The target is a four helix bundle protein from the Bacteroidota/Chlorobiota group.

Target sequence: MINFKKLKVWQLGFDIARECYGLVAFYPGDERFVLKNQITRSAISIPANIAEGSSRKSTKEYAHFLEISLGSSYELETHLLLGEALGYGDLNKTKSILYDLNTEQKMLLSLINKIKNSF

Starting binder sequence: QPRFVYARIYRTVKPFSSKTLLKAFIRLARRPIFNRRERRIMRAILFILVKRSGHPRDAVDEVKRGFKKSDRSLSRRARRFLDSLLRAVQ

A model of the two together, with the target as the first chain:
Amino acid sequence: MINFKKLKVWQLGFDIARECYGLVAFYPGDERFVLKNQITRSAISIPANIAEGSSRKSTKEYAHFLEISLGSSYELETHLLLGEALGYGDLNKTKSILYDLNTEQKMLLSLINKIKNSF
Amino acid sequence: QPRFVYARIYRTVKPFSSKTLLKAFIRLARRPIFNRRERRIMRAILFILVKRSGHPRDAVDEVKRGFKKSDRSLSRRARRFLDSLLRAVQ
């Protein structure tokens, strides 16, 4: 059984999610809640699916959940780019989150590839 | 383009006014980094602007007015994409 809290990919995903919550707290207006909701939902899904996958007995199931996490990371990136284009949130924080998210995506791809090569 | 990404983007941008979406469209095209994800958002925005106008030509004209006549701030990649995208919706 993998202790997911010791996985670097989980730790970074958790930090990204926390920073996204901080970022969207300063997004304007109730009519924008859809964008806020999509950011927080996709951000939470990254570490949640890593943890879920790490609990599975099958390496194929583990890879499947990591691919879901990776998909959530691309969704999050898309919504962060929209928020940035709309001028929402602190620009430097948005850039920092996007940088960390790119690192997370690379780590997820590398881990998925390692697991698939072990089949 | 993945269907799931388009559907999610459409739902996210739909609550915003056309004026706000046009502003976002222009800013995305002018980003120093101009990758697949920026292009996907721009497609979704233009789709909505065209749908709301009812006339693709009117939406295209509004977009062109939003960009200055001399568009020296756009990269060559962004300019080629914009020209191709605006042609495709007419």

All structures and outcomes here are computed, with no affinity measurements behind them.

The first trial changes the binder's phenylalanine 16 to histidine and lysine 23 to arginine. The modelled interface deteriorates sharply, leaving no reliable pose. Phe16, in a loop, lies against target Arg32, Leu86 and Tyr88, while Lys23 has no steady partner. Losing the phenyl ring is a plausible cause, though the substitutions are not tested separately. The starting design remains the template.

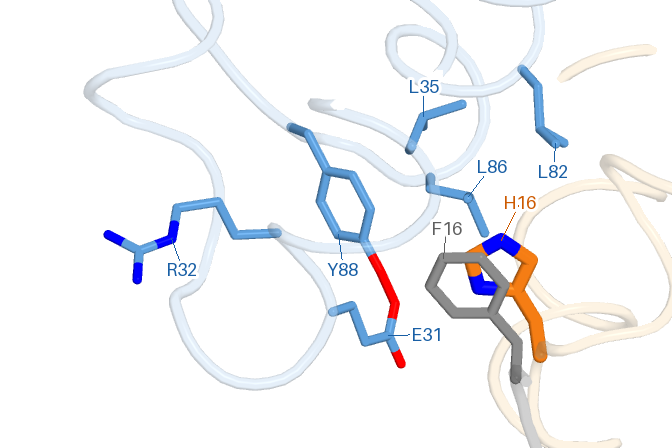
Phenylalanine 16 to histidine near target Arg32, Leu86 and Tyr88, with the old side chain gray, the new one orange and target residues blue. The close-ups each come from a single predicted structure, whose polar contacts are dashed; some don't hold up in repeat predictions, and the text doesn't count them.

Next come arginine 27 to lysine and glutamate 38 to arginine. Predicted binding is weaker. Arg27, in the binder's second helix, packs against target Ala85 and hydrogen-bonds to its backbone, whereas the shorter lysine only grazes it. Position 38 meets target Leu81 either way, so suspicion falls on position 27.

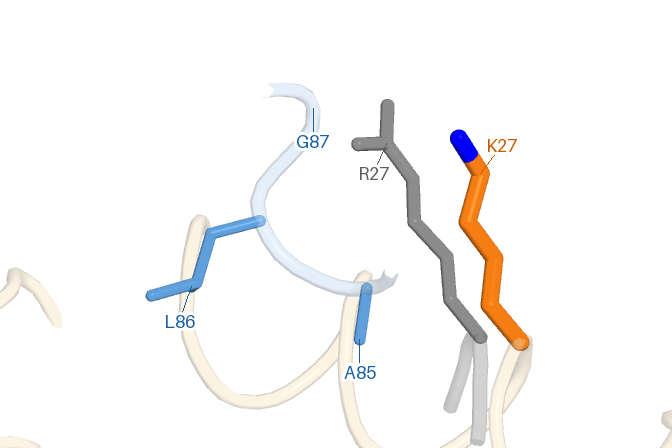
Arginine 27 to lysine beside target Ala85 and Leu86.

The third trial takes phenylalanine 16 to leucine and leucine 28 to asparagine. The predicted effect is strongly negative, and no dependable pose emerges. Leucine offers less surface than the ring it replaces, and asparagine puts a polar amide where Leu28 covered target Ala85. Either could cost nonpolar packing.

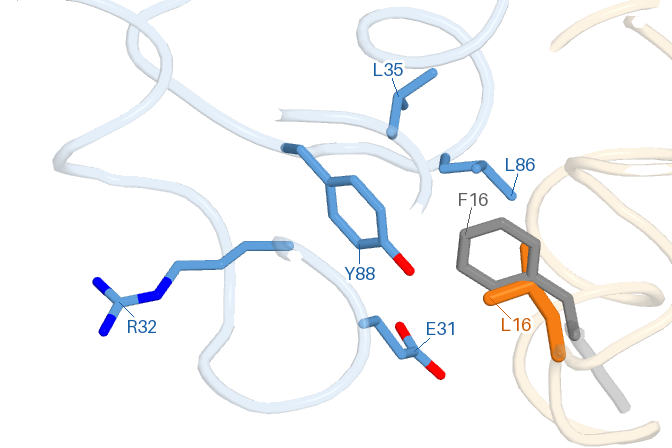
Phenylalanine 16 to leucine near target Arg32, Leu86 and Tyr88.

Changing phenylalanine 16 to isoleucine and isoleucine 41 to phenylalanine is predicted to diminish binding greatly. The complex cannot be placed with confidence. Besides losing its loop ring, the binder gains a bulky one in its third helix, which may crowd target Thr78 and Leu82, the partners of Ile41.

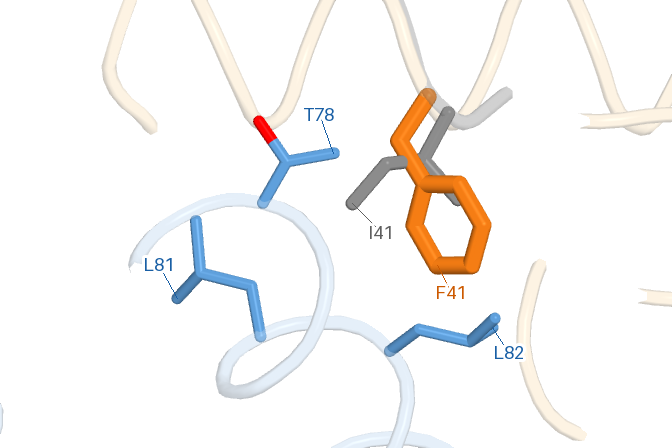
Isoleucine 41 to phenylalanine, overlaid on the template's pose, beside target Thr78, Leu81 and Leu82.

With arginine 8 to histidine and threonine 20 to leucine, the modelled interface deteriorates. His8 hydrogen-bonds to target Glu75, but gives up arginine's salt bridge there and its hydrogen bond to target Gln38. Leu20 settles against target Leu86. The pose shifts, and binder Phe4 gains contacts while Ile9, Thr12 and Val13 lose some, apparently an unfavorable trade.

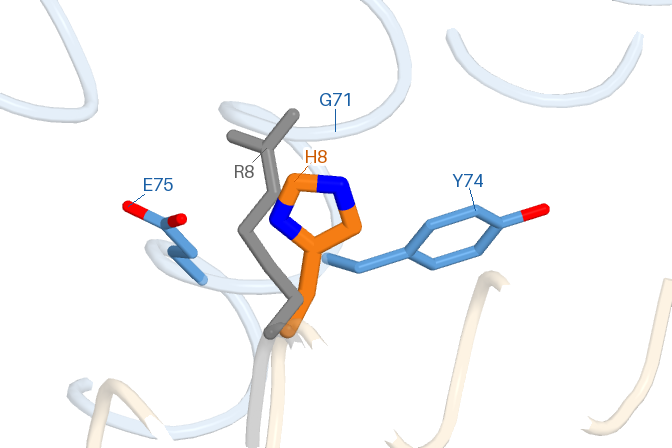
Arginine 8 to histidine near target Gly71 and Glu75, with the old binder overlaid on the new pose.

The sixth trial pairs proline 15 to arginine with isoleucine 41 to leucine. The modelled interface improves. Arg15 packs against target Val34, which proline only brushed, and may suit the first helix better because proline lacks a backbone amide hydrogen. Leu41 keeps target Thr78 and Leu82 and adds Leu81, fitting this largely nonpolar patch. Either could be responsible, and both enter the template.

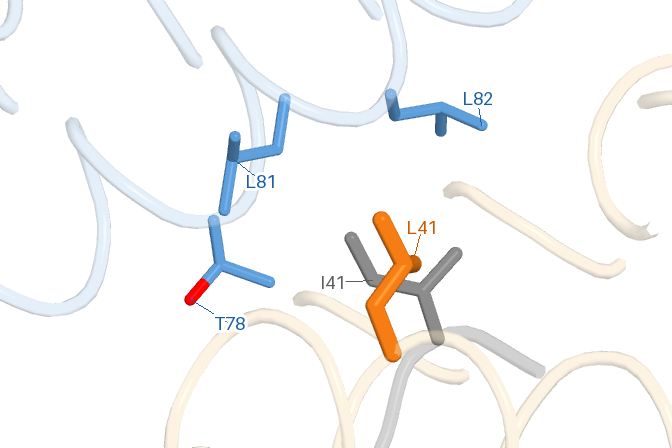
Isoleucine 41 to leucine beside target Thr78, Leu81 and Leu82.

Valine 5 to arginine and threonine 12 to alanine follow. Together they are predicted to boost binding. Arg5 reaches target Tyr74, packing against it and forming a hydrogen bond. Ala12 gives up threonine's contacts with target Val34 and Leu35 and its hydrogen bond to His79, and nestles against Glu75, Thr78 and His79. Its small size may let the helix reseat: the pose shifts, and binder Arg11 gains a salt bridge to target Glu75. Both substitutions are kept.

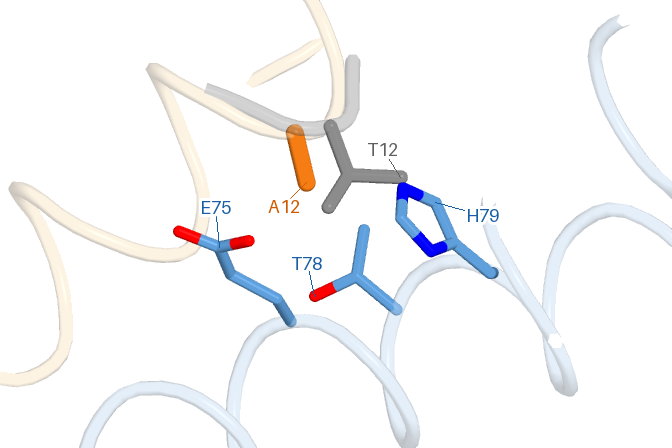
Threonine 12 to alanine near target Glu75, Thr78 and His79, with the old binder overlaid on the new pose.

For arginine 5 to glutamate with arginine 37 to tryptophan, predicted binding is much weaker. Glu5 loses hold of target Tyr74 and brings negative charge toward an already acidic face. Trp37 packs against target Tyr74 and Glu77 but lacks arginine's hydrogen bond to the Leu98 backbone. As the pose shifts, binder Phe4 also leaves target Leu70 and Gly71.

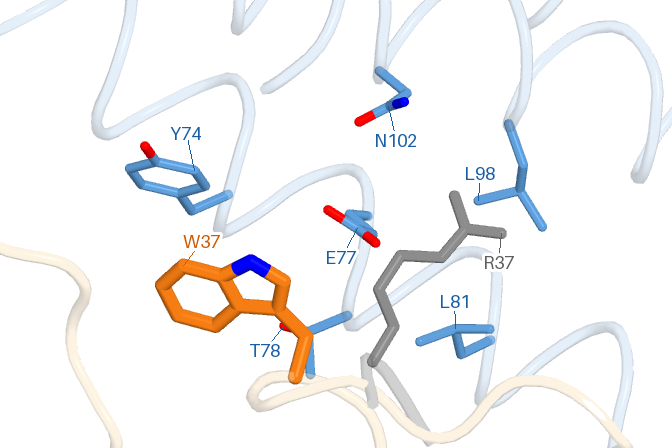
Arginine 37 to tryptophan near target Tyr74, Glu77 and Leu98.

The ninth trial changes arginine 15 to tyrosine and arginine 27 to methionine. The modelled interface deteriorates badly, with no trustworthy pose. In this template, Arg15 hydrogen-bonds to target Gln38 and Arg27 to the backbone of target Leu86. Losing two long, charged hydrogen-bond donors together may be too costly.

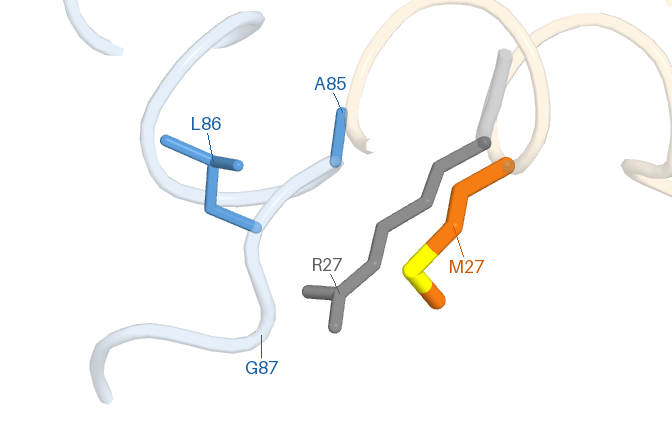
Arginine 27 to methionine beside target Ala85 and Leu86.

Arginine 8 to histidine and phenylalanine 16 to histidine now return together. The predicted effect is positive, and both join the template. His8 stays against target Gly71 and Glu75, exchanging a salt bridge for a hydrogen bond. Since the first trial, position 16 has moved to face target Leu35, His79 and Leu82, where histidine preserves ring packing and adds a hydrogen bond to His79. Both substitutions appeared earlier in losing pairs, so their value probably depends on the pose and the accompanying changes.

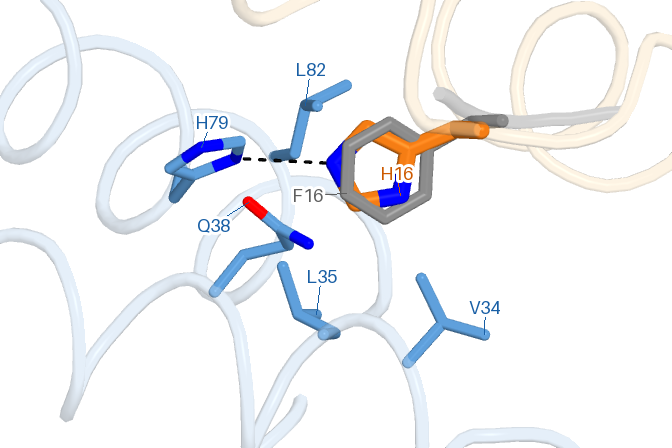
Phenylalanine 16 to histidine near target Leu35, His79 and Leu82.

Valine 13 to alanine with lysine 23 to arginine leaves predicted binding about the same. Position 13 only skims target Thr78 in either form, and Arg23 rests on target Leu86 as lysine did. With little gained, the template stays.

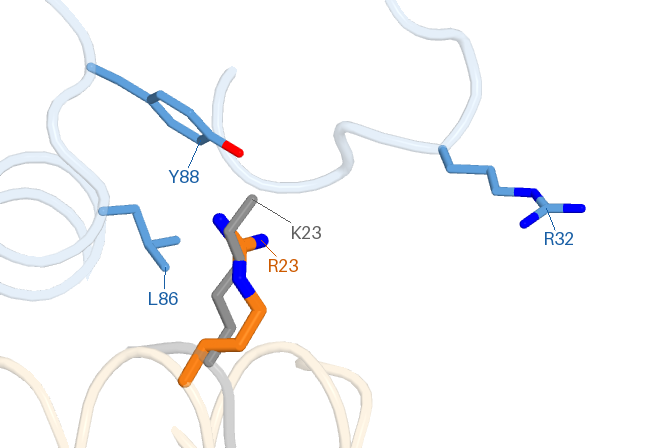
Lysine 23 to arginine near target Arg32 and Leu86.

The twelfth trial introduces alanine 24 to aspartate and arginine 37 to methionine. The predicted effect is heavily negative, and the pose becomes uncertain. Ala24 sits against target Leu86, where a carboxylate would probably lose contact with water without gaining a partner. Methionine also removes a positive charge beside target Glu77.

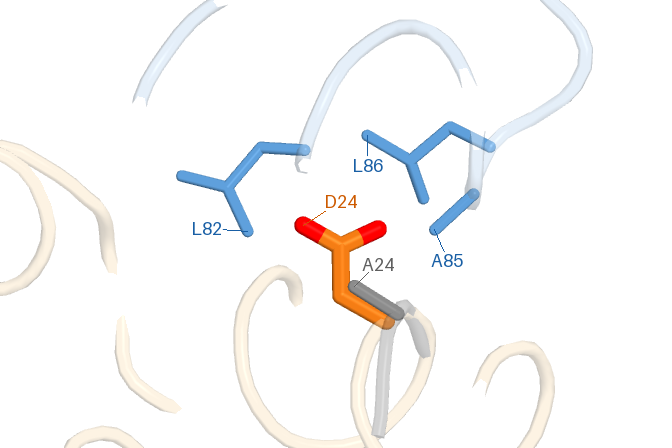
Alanine 24 to aspartate, overlaid on the template's pose, near target Leu82, Ala85 and Leu86.

When lysine 23 to arginine accompanies arginine 37 to glutamine, the predicted effect is neutral. Arg23 forms a salt bridge with target Glu31, and Gln37 maintains packing against target Glu77. The added salt bridge brings no net benefit, perhaps because water competes for exposed charges. Neither substitution is kept.

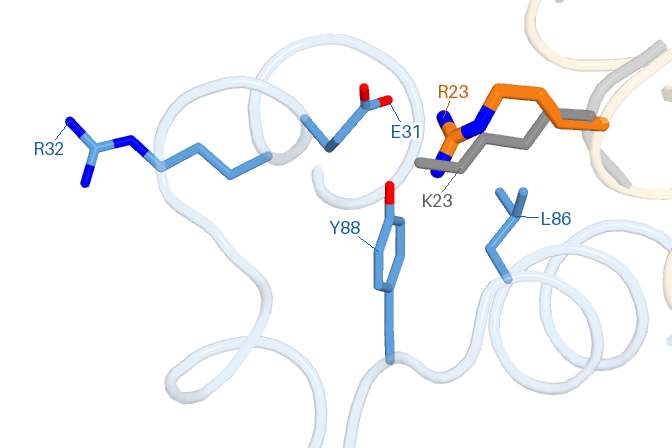
Lysine 23 to arginine near target Glu31, Arg32 and Leu86.

Arginine 27 to phenylalanine and arginine 37 to tyrosine come next. Predicted binding is far weaker. Tyr37 still meets target Glu77, but Phe27 retains only Ala85, losing Leu86. Binder Leu21 and Ala24 also leave target Leu82 and Leu86, respectively, suggesting that the second helix sits less snugly.

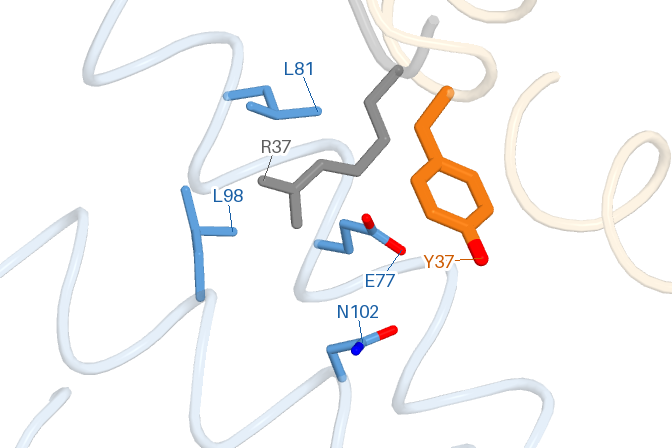
Arginine 37 to tyrosine near target Glu77 and Leu81.

The fifteenth trial changes alanine 24 to methionine and leucine 28 to methionine. The modelled interface deteriorates markedly. Met24 touches target Leu82 as well as Leu86, and Met28 keeps Ala85, but binder Leu21 loses Leu82. The larger residue at 24 may displace its neighbor, though the contacts alone hardly explain so large a drop.

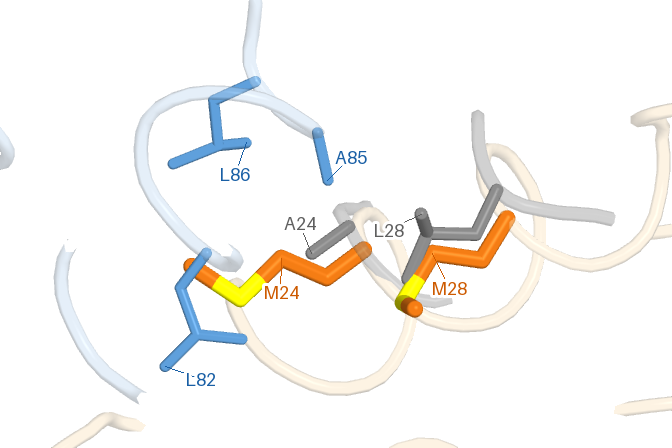
Alanine 24 to methionine and leucine 28 to methionine beside target Leu82, Ala85 and Leu86.

With alanine 7 to arginine and arginine 37 to glutamine, the modelled interface holds steady. Position 7 has no consistent target contact before or after, and Gln37 again lies against target Glu77. Position 37 therefore seems not to require a charge. The template is unchanged.

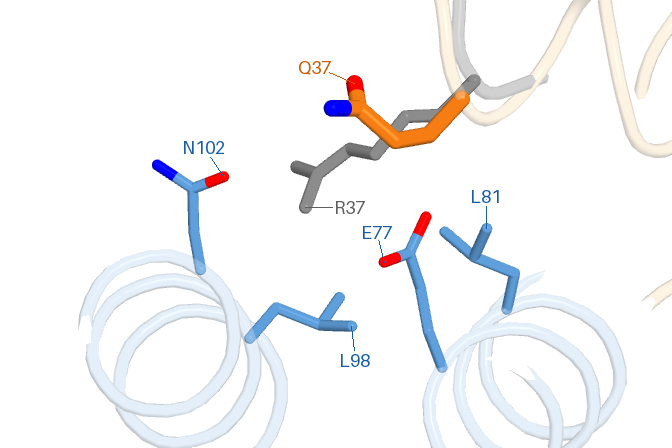
Arginine 37 to glutamine near target Glu77 and Leu81.

Lysine 23 to glutamate with alanine 24 to glutamate is predicted to diminish binding severely. No convincing pose remains. Both original residues touch target Leu86, so the pair crowds two carboxylates onto a nonpolar spot. Relieving the repulsion between binder Lys23 and target Arg32 apparently cannot compensate.

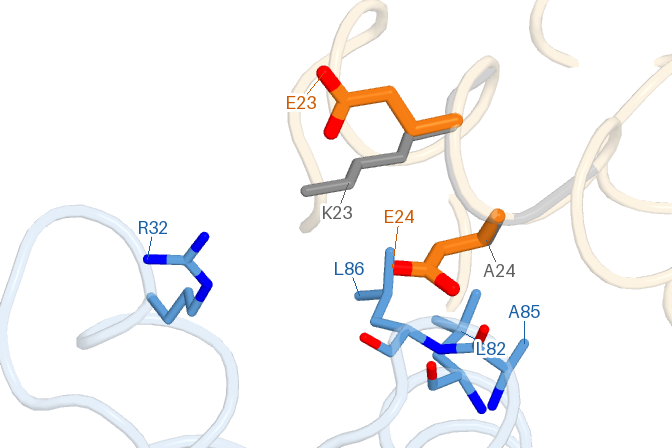
Lysine 23 to glutamate and alanine 24 to glutamate, overlaid on the template's pose, near target Arg32 and Leu86.

The eighteenth trial takes histidine 16 to methionine and arginine 27 to valine. Predicted binding is much weaker. Met16 keeps target Leu35 but loses Leu82 and His79, hydrogen bond included. The short Val27 reaches only target Ala85, and binder Leu21 and Ala24 lose their contacts too.

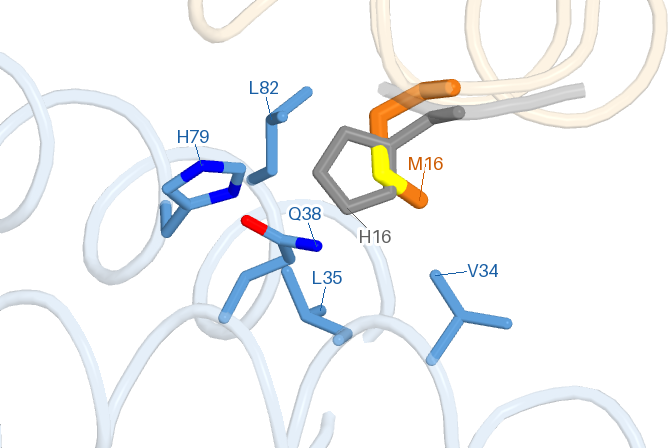
Histidine 16 to methionine near target Leu35, His79 and Leu82.

The best design is the template from the tenth trial, predicted to bind far more strongly than the start. It carries six substitutions, giving Arg5, His8, Ala12, Arg15, His16 and Leu41.

Final binder sequence: QPRFRYAHIYRAVKRHSSKTLLKAFIRLARRPIFNRRERRLMRAILFILVKRSGHPRDAVDEVKRGFKKSDRSLSRRARRFLDSLLRAVQ

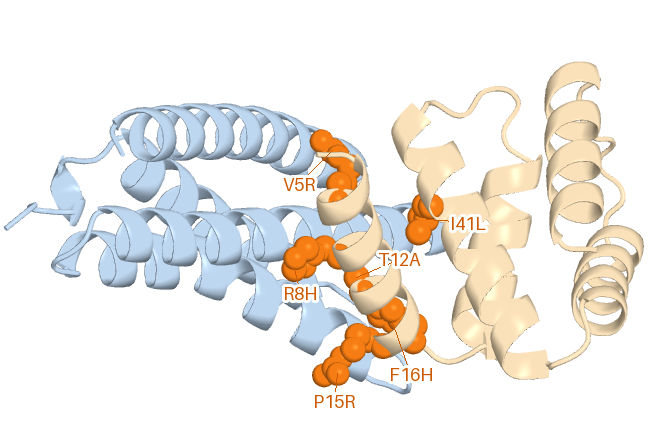
The final complex, with the target pale blue, the binder pale orange and the substituted side chains as orange spheres.

The predictions favor a first helix that follows the target from Leu70 to His79. Binder Phe4 and Arg5 cover target Tyr74, His8 and Arg11 offer polar partners to Glu75, a small Ala12 allows close approach, and Arg15 reaches Gln38. In this pose, position 16 appears to need a ring, with histidine also hydrogen-bonding to target His79.

For the target's nonpolar Leu81, Leu82, Ala85 and Leu86, the models favor binder leucines at 21, 28 and 41, a small Ala24 and a long Arg27. Position 23 accepts lysine or arginine, and position 37 arginine or glutamine.

The predictions argue against acidic residues at binder positions 5, 23 and 24, extra bulk at 24, aromatic rings at 37 and 41, aliphatic residues at 16, and replacing Arg27. Because every trial changes two residues, these preferences for single positions remain inferences.